# An antibody Fv on the helix and strand of a RelE/ParE toxin

A phenylalanine stood out from one helix of the target, its ring surrounded by aromatic side chains of the antibody. The target was a RelE/ParE family toxin from a type II toxin-antitoxin system of Acidobacteriota, possibly a single domain of the protein. All structures and binding outcomes described here were computed, and none was measured.

Target sequence: MAYRVKISARAERDLMEIYEHIRAEESERAKNWYFGLGETILSLHNMPGRCPTAPENRKLRQLLYGNKPNVYRLIFRITRKSSHVDVLHIRHGARSQFRISDIK

Starting Fv: VH: EVKLVESGGGLVQPGGSRKLSCAASGFDFEQYSMAWVRQAPGKGPEWVAFIFAGINLAYYADTVTGRFTISRENAKNTLYLEMSSLRSEDTAMYYCARESHLGSIKPVIDYWGQGTSVTVSS VL: DVVMTQTPLSLPVSLGDQASISCRSSQSLLHSDGNNYLHWYLQKPGQSPKLLIYKASNRYSGVPDRFSGSGSGTDFTLKISRVEAEDLGVYFCSQTTQFPTTFGGGTKLEIK

A model of the two together, with the target as the first chain:
């Protein structure tokens, strides 16, 4: 069953911040890494229920992307009734929750 | 039924320009990343350009960077490839391609259009 | 870019024979998620490629069970247990483990 993937305004900002942080415009390796992030988000189109629930909220799920020390958590919600996925946040794995609140 | 129908090919002189179109139907177009893949006679396919679903990013093969532009109009279910400064090496069948993840992180092309032929010859 | 090498270039068979086509990659296609993103396509004469096998061994919807894929890392095989006339054409392997997507040069399956 295919799900419609929607990216929240917050997650869009997270994507832009990541793009700038890794300086993707300046490195083919960084551009390719960012390409893989995009693919990982879109993979939620198929079988998003394969992903474990988020520790912070069991109604949300997470999908990891990247390699240590740069692992990111895609935090999303599945709505089965309307067959869609909302990608809510894209956070750095290590202490991202604390650092995100400090920024905003 | 998934359908992808390319158009806009033909004979063009070196240095010329062409704009290819791909009409998509039978699926939720805006939810799928799309690609152009070309195949020169007697050779294997070569990926040319890619555009994400939902993310405003496009990627190009080194062989076409700066000369080709991929774009999409989700309201019209249409994918485009604008080609400029064409060379004889660009002669190929050009396919519109849909990318699907099939329950995994990395995608695969699961549907190809019929193709449209571009011949660059003096 | 990952180079995909197919052997043989041409494979003449009789109908009902088993056929085996090899694909080798210049780098491992084993992704950190445990999948090999190696795919097989058939391009019949005058047609565009059609997906047969994805992730080394999974048959795409509508593909007959006489097609099977195997392998891991850098070496992959497509087998056809009993070749039928509709199986004739050019077979391509492709990888999506490493951007950009790359394809093999093809193996032509033809009747003797």
């Amino acid at each position: 069953m295919a799900y419609r993937v929607k990216i929240s305004a917050r997650a869009e900002r997270d994507l832009m911040e990541i793009y700038e942080h890794i300086r993707a415009e300046e490195s083919e390796r960084a551009k390719n890494w960012y390409f893989g992030l995009g693919e990982t988000i879109l993979s939620l189109h198929n079988m998003p229920g394969r992903c474990p629930t988020a520790p912070e909220n069991r109604k949300l799920r997470q999908l990891l992307y990247g390699n240590k020390p740069n692992v990111y958590r895609l935090i999303f919600r599945i709505t089965r009734k309307s067959s869609h996925v909302d990608v809510l946040h894209i956070r750095h794995g290590a202490r991202s929750q604390f650092r995100i609140s400090d920024i905003k | 039924e998934v359908k992808l129908v390319e158009s806009g090919g033909g004979l063009v002189q070196p240095g010329g320009s062409r704009k290819l179109s791909c009409a998509a139907s039978g699926f939720d177009f805006e939810q799928y990343s799309m690609a152009w893949v070309r195949q020169a006679p007697g050779k294997g396919p070569e990926w040319v350009a890619f555009i994400f679903a939902g993310i405003n990013l496009a990627y190009y093969a080194d062989t076409v960077t700066g000369r080709f532009t991929i774009s999409r109009e989700n309201a019209k279910n249409t994918l485009y490839l604008e080609m400029s400064s064409l060379r004889s090496e660009d002669t190929a069948m050009y396919y519109c391609a849909r990318e699907s993840h099939l329950g995994s992180i990395k995608p695969v092309i699961d549907y190809w259009g019929q193709g449209t032929s571009v011949t660059v010859s003096s | 870019d990952v180079v995909m090498t197919q052997t043989p270039l041409s494979l003449p068979v009789s109908l009902g024979d088993q056929a085996s086509i090899s694909c080798r990659s210049s780098q491992s296609l084993l992704h950190s998620d445990g999948n090999n993103y190696l795919h097989w396509y058939l391009q019949k004469p005058g047609q565009s490629p059609k997906l047969l096998i994805y992730k080394a061994s999974n048959r795409y919807s509508g593909v007959p069970d006489r097609f099977s894929g195997s392998g891991s890392g850098t070496d992959f095989t497509l087998k056809i247990s009993r070749v039928e006339a509709e199986d004739l054409g050019v077979y391509f392997c492709s990888q999506t483990t490493q951007f950009p997507t790359t394809f093999g040069g093809g193996t032509k399956l033809e009747i003797k």

Antibody residues are marked HC (heavy chain) or LC (light chain) and numbered sequentially along each chain; unmarked residues belong to the target. Each design was built on, and compared with, the best one so far, called the working design.

At the outset, HC Phe50, HC Phe52, HC Tyr59 and LC Phe99 gathered around the helical Phe35. CDR-H3 covered the next turns of that helix, with HC Lys106 forming a salt bridge to Glu39. On an adjacent strand, Arg4 paired with HC Asp28 and HC Glu30.

## The helix from Phe35 to Leu42

HC F52Y added a hydroxyl to a CDR-H2 ring that lay across Phe35, Gly38, Glu39 and Leu42. The edit was predicted to be affinity-reducing and was dropped. No reliable binding geometry emerged, so the cause was uncertain, although a ring fitted closely against a helix may have had little room for a polar tip.

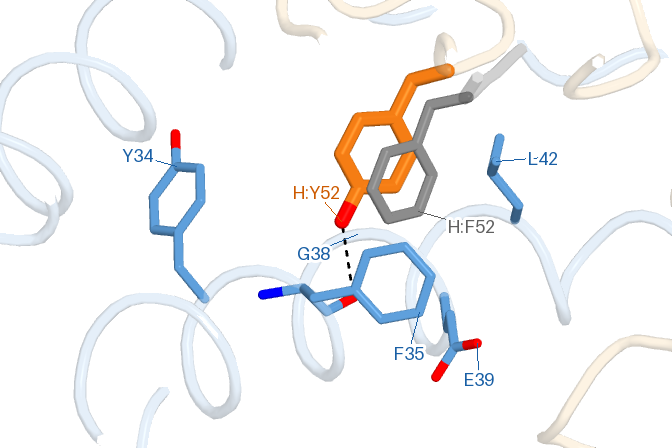
HC F52Y beside Tyr34, Phe35, Gly38, Glu39 and Leu42, with the old side chain in gray, the new one in orange and target residues in blue. Each close-up shows one of several predicted models, with close polar atoms joined by dashes; a bond that most other predictions lack is treated as absent in the text.

HC P107R replaced a CDR-H3 proline that rested against Glu39. Predicted binding went up, and the edit entered the working design. The arginine formed a salt bridge with Glu39 and also reached Phe35. Its positive tip and long aliphatic stem seemed to suit an acid next to an aromatic ring, outweighing the loss of a hydrogen bond from HC Tyr59 to the Lys31 backbone.

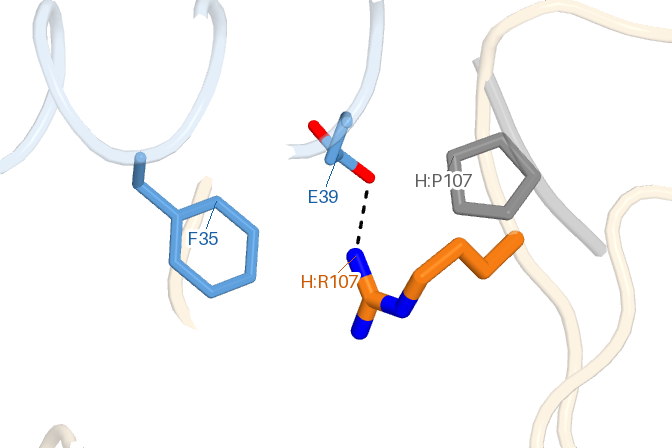
HC P107R with Phe35 and Glu39.

HC S33D put an acid in CDR-H1, where serine had only grazed Leu42. It probably impaired binding severely, by the prediction, and serine stayed. The complex could not be modelled with confidence. One plausible cost was stripping water from a carboxylate beside a leucine, which could offer it no polar partner.

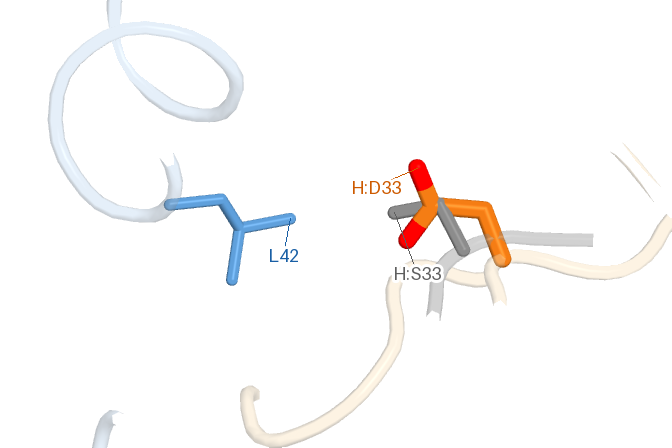
HC S33D next to Leu42.

## The margins of the site

HC I55Y enlarged a CDR-H2 side chain that touched Ile7 on the strand and the helical residues Leu15 and Gly38. The prediction classed it as affinity-reducing, and it was set aside. Tyrosine still met Ile7 and Leu15 but left Gly38, while HC Phe52 lost touch with Glu39. The larger ring may have displaced the loop slightly from the helix.

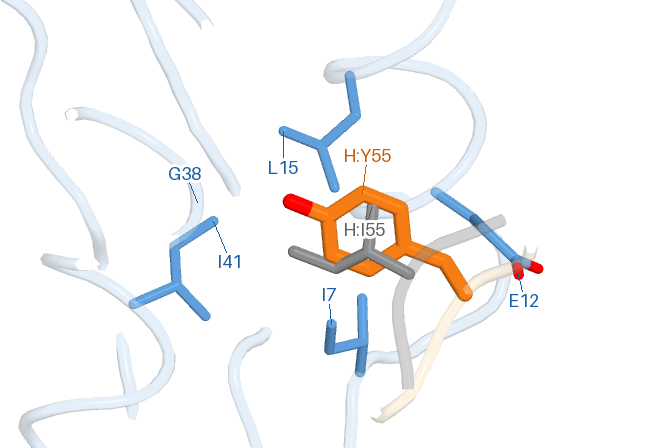
HC I55Y among Ile7, Glu12, Leu15, Gly38 and Ile41.

HC H101F exchanged a CDR-H3 histidine that lay against Leu42 and Ser43 and hydrogen-bonded to the Glu39 backbone. Computed binding stayed about where it was, so histidine was retained. Phenylalanine touched all of these residues without the hydrogen bond, suggesting that a flat ring covering the surface did much of the work.

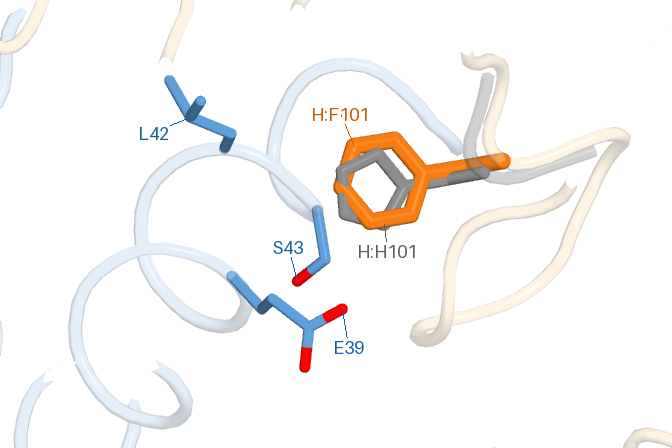
HC H101F with Glu39, Leu42 and Ser43.

LC F99L removed the CDR-L3 ring that contacted Asn32 and Phe35. It probably made little difference to modelled binding and was not adopted. Leucine kept both neighbours, so this side of Phe35 apparently did not require an aromatic partner.

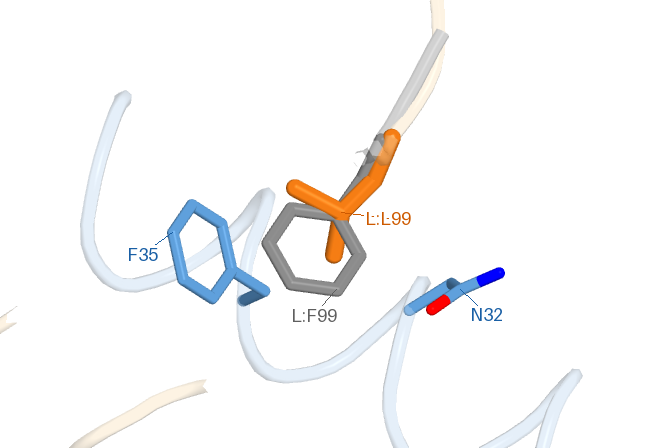
LC F99L with Asn32 and Phe35.

HC G103F placed a large side chain in CDR-H3, where glycine had just brushed Asn46. The computed effect was affinity-reducing, and glycine remained. The ring found no lasting partner on the target. HC Tyr59 gained Tyr34, but HC His101 lost its hold on Glu39, Leu42 and Ser43. Glycine may have permitted a loop shape that kept the histidine in place.

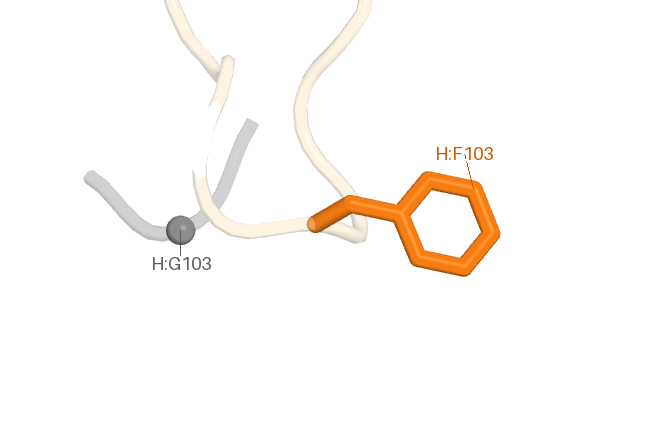
HC G103F, with the old binder laid onto the new pose and no target residue near enough to be drawn.

## The strand and the helix beside it

HC G54V gave a side chain to a CDR-H2 glycine that had only slight contact with Ile7. Predicted binding rose sharply, and the edit joined HC P107R in the working design. Valine nestled against Val5, Lys6 and Ile7 on the strand and Leu42 on the helix, apparently filling a largely nonpolar hollow between them. HC Gln31 also gained contact and a backbone hydrogen bond with His45. HC Ile55 gave up Ile7, and HC His101 traded its hydrogen bond to Glu39 for simple contact.

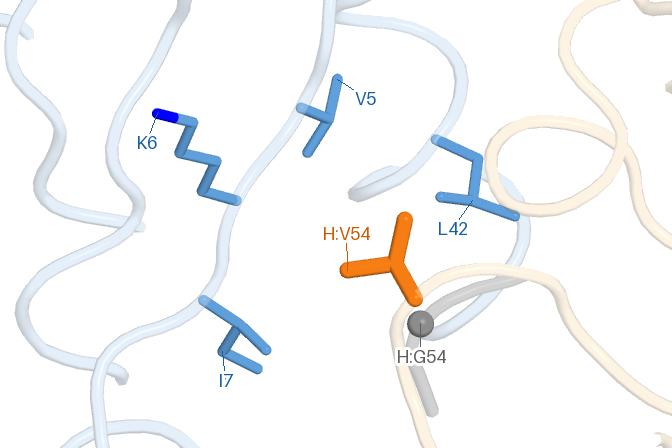
HC G54V with Val5, Lys6, Ile7 and Leu42.

HC Y59Q replaced a CDR-H2 tyrosine that, by this stage, leaned on Lys31 and Phe35 and hydrogen-bonded to the Phe35 backbone. The edit probably weakened binding greatly, according to the model, and was discarded. Glutamine kept only the contact with Phe35. Although polar, it seemingly lacked the reach and broad face needed to reproduce the other interactions.

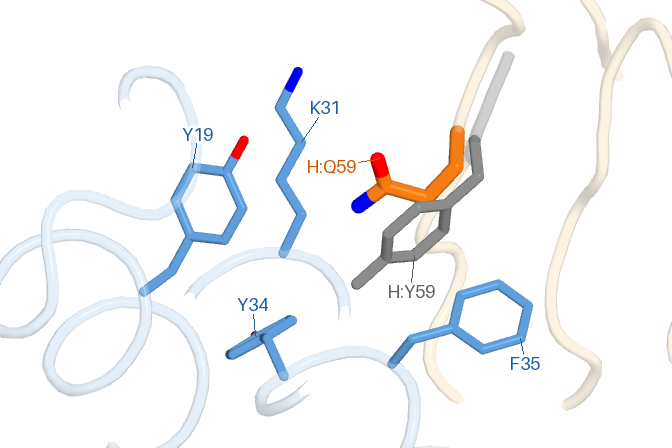
HC Y59Q near Tyr19, Lys31, Tyr34 and Phe35.

HC F52Y was tried again, now alongside HC Val54 and HC Arg107, with the phenylalanine still spanning Phe35, Gly38, Glu39 and Leu42. The prediction was strongly affinity-reducing, and phenylalanine stayed. Tyrosine kept those contacts and even hydrogen-bonded to the Phe35 backbone, but HC Arg107 came off Phe35 and HC His101 off Glu39. Accommodating the hydroxyl appeared to cost the neighbours more than the new bond repaid.

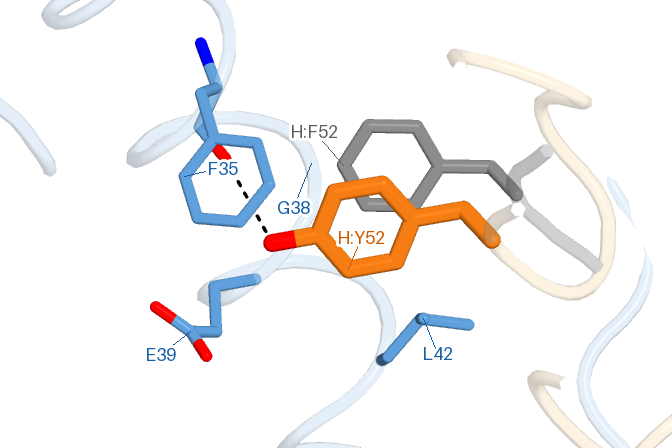
HC F52Y against Phe35, Gly38, Glu39 and Leu42.

HC V54D substituted an acid for the valine touching Val5, Lys6, Ile7 and Leu42. Computed binding fell steeply, and valine was kept. The antibody shifted on the target, with aspartate meeting Arg4 and hydrogen-bonding to His45 and the Val5 backbone. HC Gln31 lost its own bond to Val5 and its contacts with Arg4 and His45, while the light chain made new bonds to Glu28 and Asn32. The charge seemed to have turned away from the nonpolar hollow and taken over the glutamine's partners.

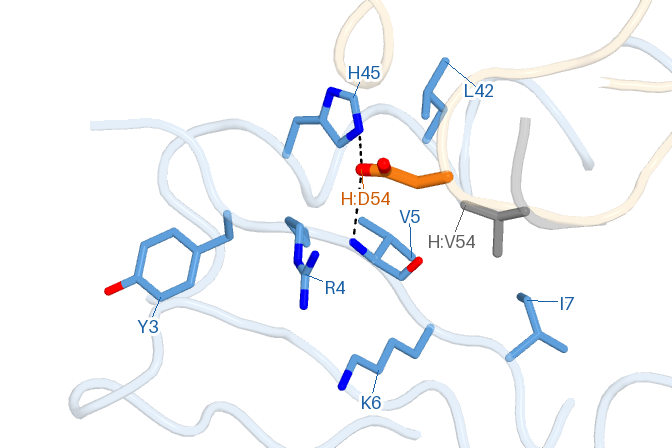
HC V54D with Arg4, Val5, Lys6, Ile7, Leu42 and His45.

HC Q31V shortened a CDR-H1 residue that touched Met1, Arg4 and His45, with hydrogen bonds to the Val5 backbone and, through its own backbone, to His45. It probably impaired binding in the model and was not carried forward. Valine retained only Arg4. HC Ile55 moved from Leu15 to Gly38 and Ile41, and CDR-H3 loosened around Glu39. The exposed strand backbone appeared to favor a longer side chain able to hydrogen-bond.

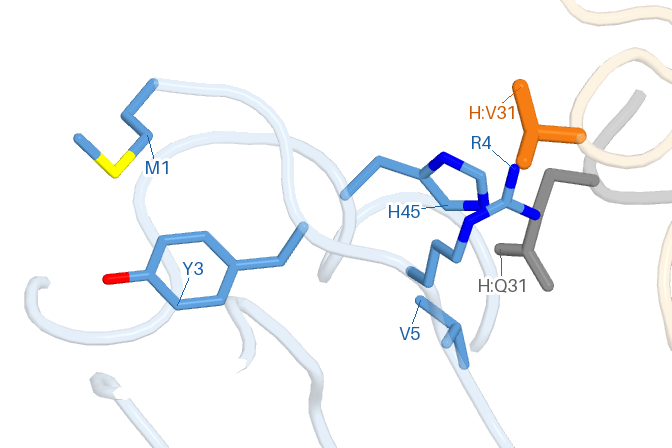
HC Q31V beside Met1, Tyr3, Arg4, Val5 and His45.

## The surroundings of Phe35 and Glu39

LC F99I introduced a branched side chain where the ring met Asn32 and Phe35. It was predicted to be affinity-neutral, and the working design was unchanged. Isoleucine kept both contacts and added a hydrogen bond from its backbone to Asn32. Elsewhere, HC Gln31 gained a bond to His45 and HC Arg107 lost its backbone bond to Glu39. As with leucine, a sizeable nonpolar group seemed sufficient.

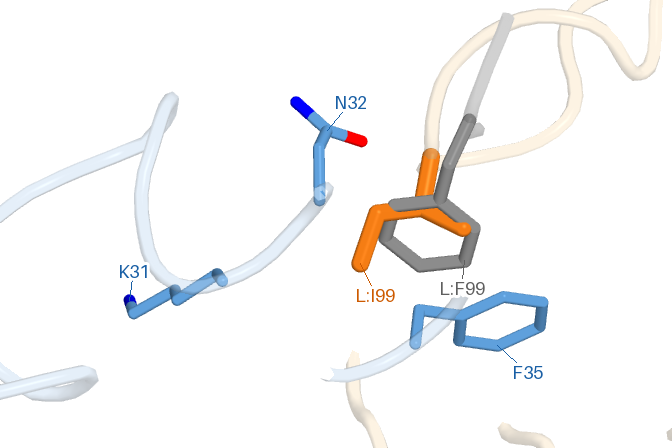
LC F99I with Lys31, Asn32 and Phe35.

HC Y59I put an aliphatic residue in place of the tyrosine that contacted Lys31 and Phe35 and bonded to the Phe35 backbone. Predicted binding went down, and tyrosine stayed. Isoleucine hardly reached Phe35. HC Asp62 picked up a salt bridge with Lys31, but HC Lys106 lost its bridge to Glu39, HC Glu99 came close to that same acid, and HC Phe52 slipped off Glu39 and Leu42. Taken with the glutamine result, this suggested that neither polarity nor hydrophobicity alone could replace the tyrosine.

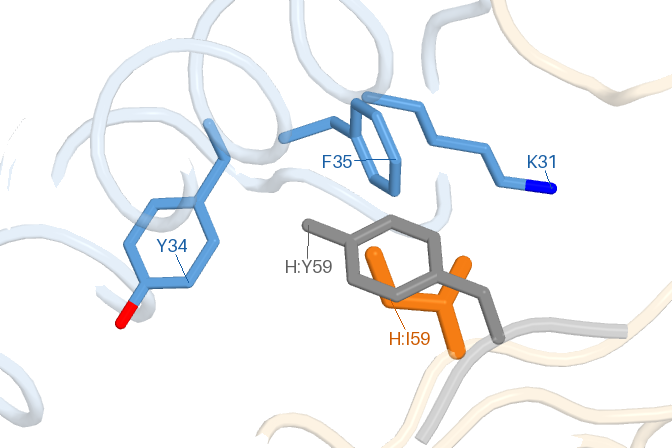
HC Y59I near Lys31, Tyr34 and Phe35.

HC F52L traded the ring lying over Phe35, Gly38, Glu39 and Leu42 for a smaller nonpolar group. By the prediction it probably impaired binding badly, and it was dropped. Leucine reached only Phe35 and Gly38, and HC Ile55, HC Tyr59 and HC His101 each lost contact with part of the target. Because glycine has no side chain, Gly38 plausibly left a flat patch that phenylalanine covered well, leucine underfilled and tyrosine crowded.

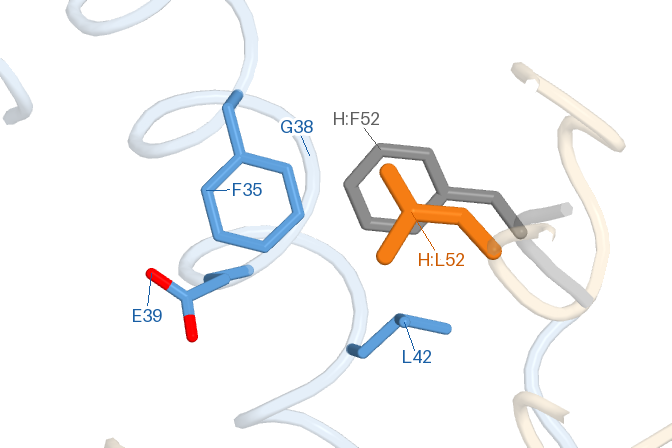
HC F52L against Phe35, Gly38, Glu39 and Leu42.

HC F50Y added a hydroxyl to another CDR-H2 ring, one that touched only Phe35. The computed effect was affinity-neutral, and the edit was not taken up. Tyrosine made the same contact, presumably with room for its hydroxyl but no useful target partner for it.

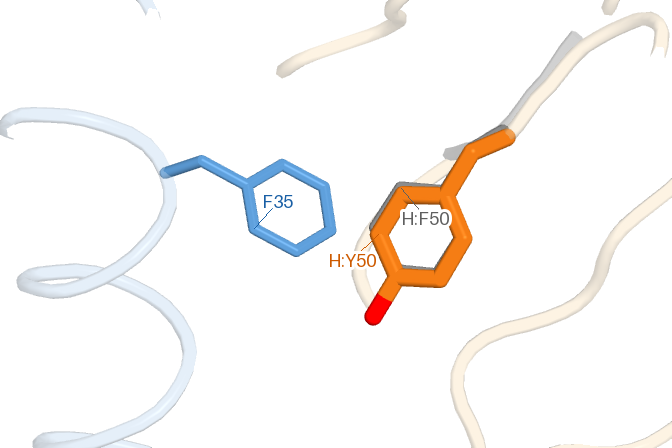
HC F50Y with Phe35.

HC I105L moved the branch point of a CDR-H3 side chain that skimmed Glu39, Thr40 and Ser43. Predicted binding held roughly steady, and isoleucine remained. Leucine made no persistent target contact. HC His101 and HC Leu102 gained contacts at Asn46 and His45, whereas the HC Lys106 salt bridge and the backbone bond from HC Gln31 to His45 were lost, and HC Glu99 approached Glu39. The contacts did not clearly explain why these changes cancelled.

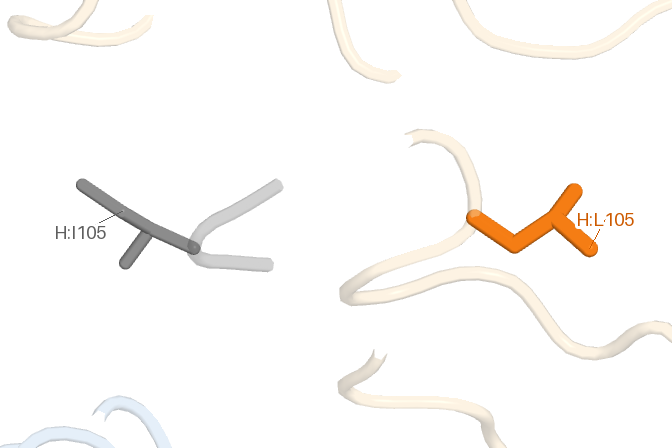
HC I105L, with the old binder superimposed on the new pose and no target residue close enough to be shown.

## The interface as a whole

The best design carried HC G54V + HC P107R. It was predicted to bind far better than the starting Fv, and its interface was modelled with confidence.

Final Fv: VH: EVKLVESGGGLVQPGGSRKLSCAASGFDFEQYSMAWVRQAPGKGPEWVAFIFAVINLAYYADTVTGRFTISRENAKNTLYLEMSSLRSEDTAMYYCARESHLGSIKRVIDYWGQGTSVTVSS VL: DVVMTQTPLSLPVSLGDQASISCRSSQSLLHSDGNNYLHWYLQKPGQSPKLLIYKASNRYSGVPDRFSGSGSGTDFTLKISRVEAEDLGVYFCSQTTQFPTTFGGGTKLEIK

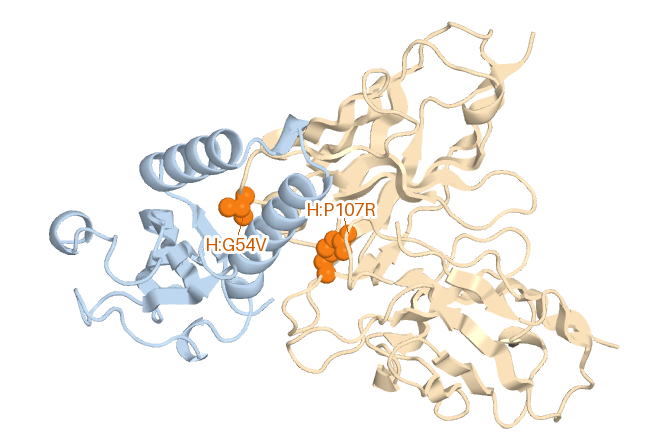
The final complex, with the target in pale blue, the antibody in pale orange and side chains that differ from the start as orange spheres.

The predictions favored a binder that joined the Phe35 helix to the neighbouring strand. The core called for phenylalanine at HC 52 over Gly38, tyrosine at HC 59 along Lys31 and Phe35, and a compact nonpolar residue, valine, at HC 54 between Ile7 and Leu42. Arginine at HC 107 suited both the charge of Glu39 and the ring of Phe35. On the strand, glutamine at HC 31 supplied a hydrogen bond to the Val5 backbone. The acids at HC 28 and HC 30 still paired with Arg4 in the final model, although neither was tested by an edit.

Other positions were more permissive. The predictions accepted phenylalanine or tyrosine at HC 50, histidine or phenylalanine at HC 101, isoleucine or leucine at HC 105, and phenylalanine, leucine or isoleucine at LC 99. They disfavored acids near Leu42 at HC 33 and HC 54, bulky rings at HC 55 and HC 103, shorter replacements at HC 31 and HC 59, and either adding a hydroxyl to HC Phe52 or removing its ring.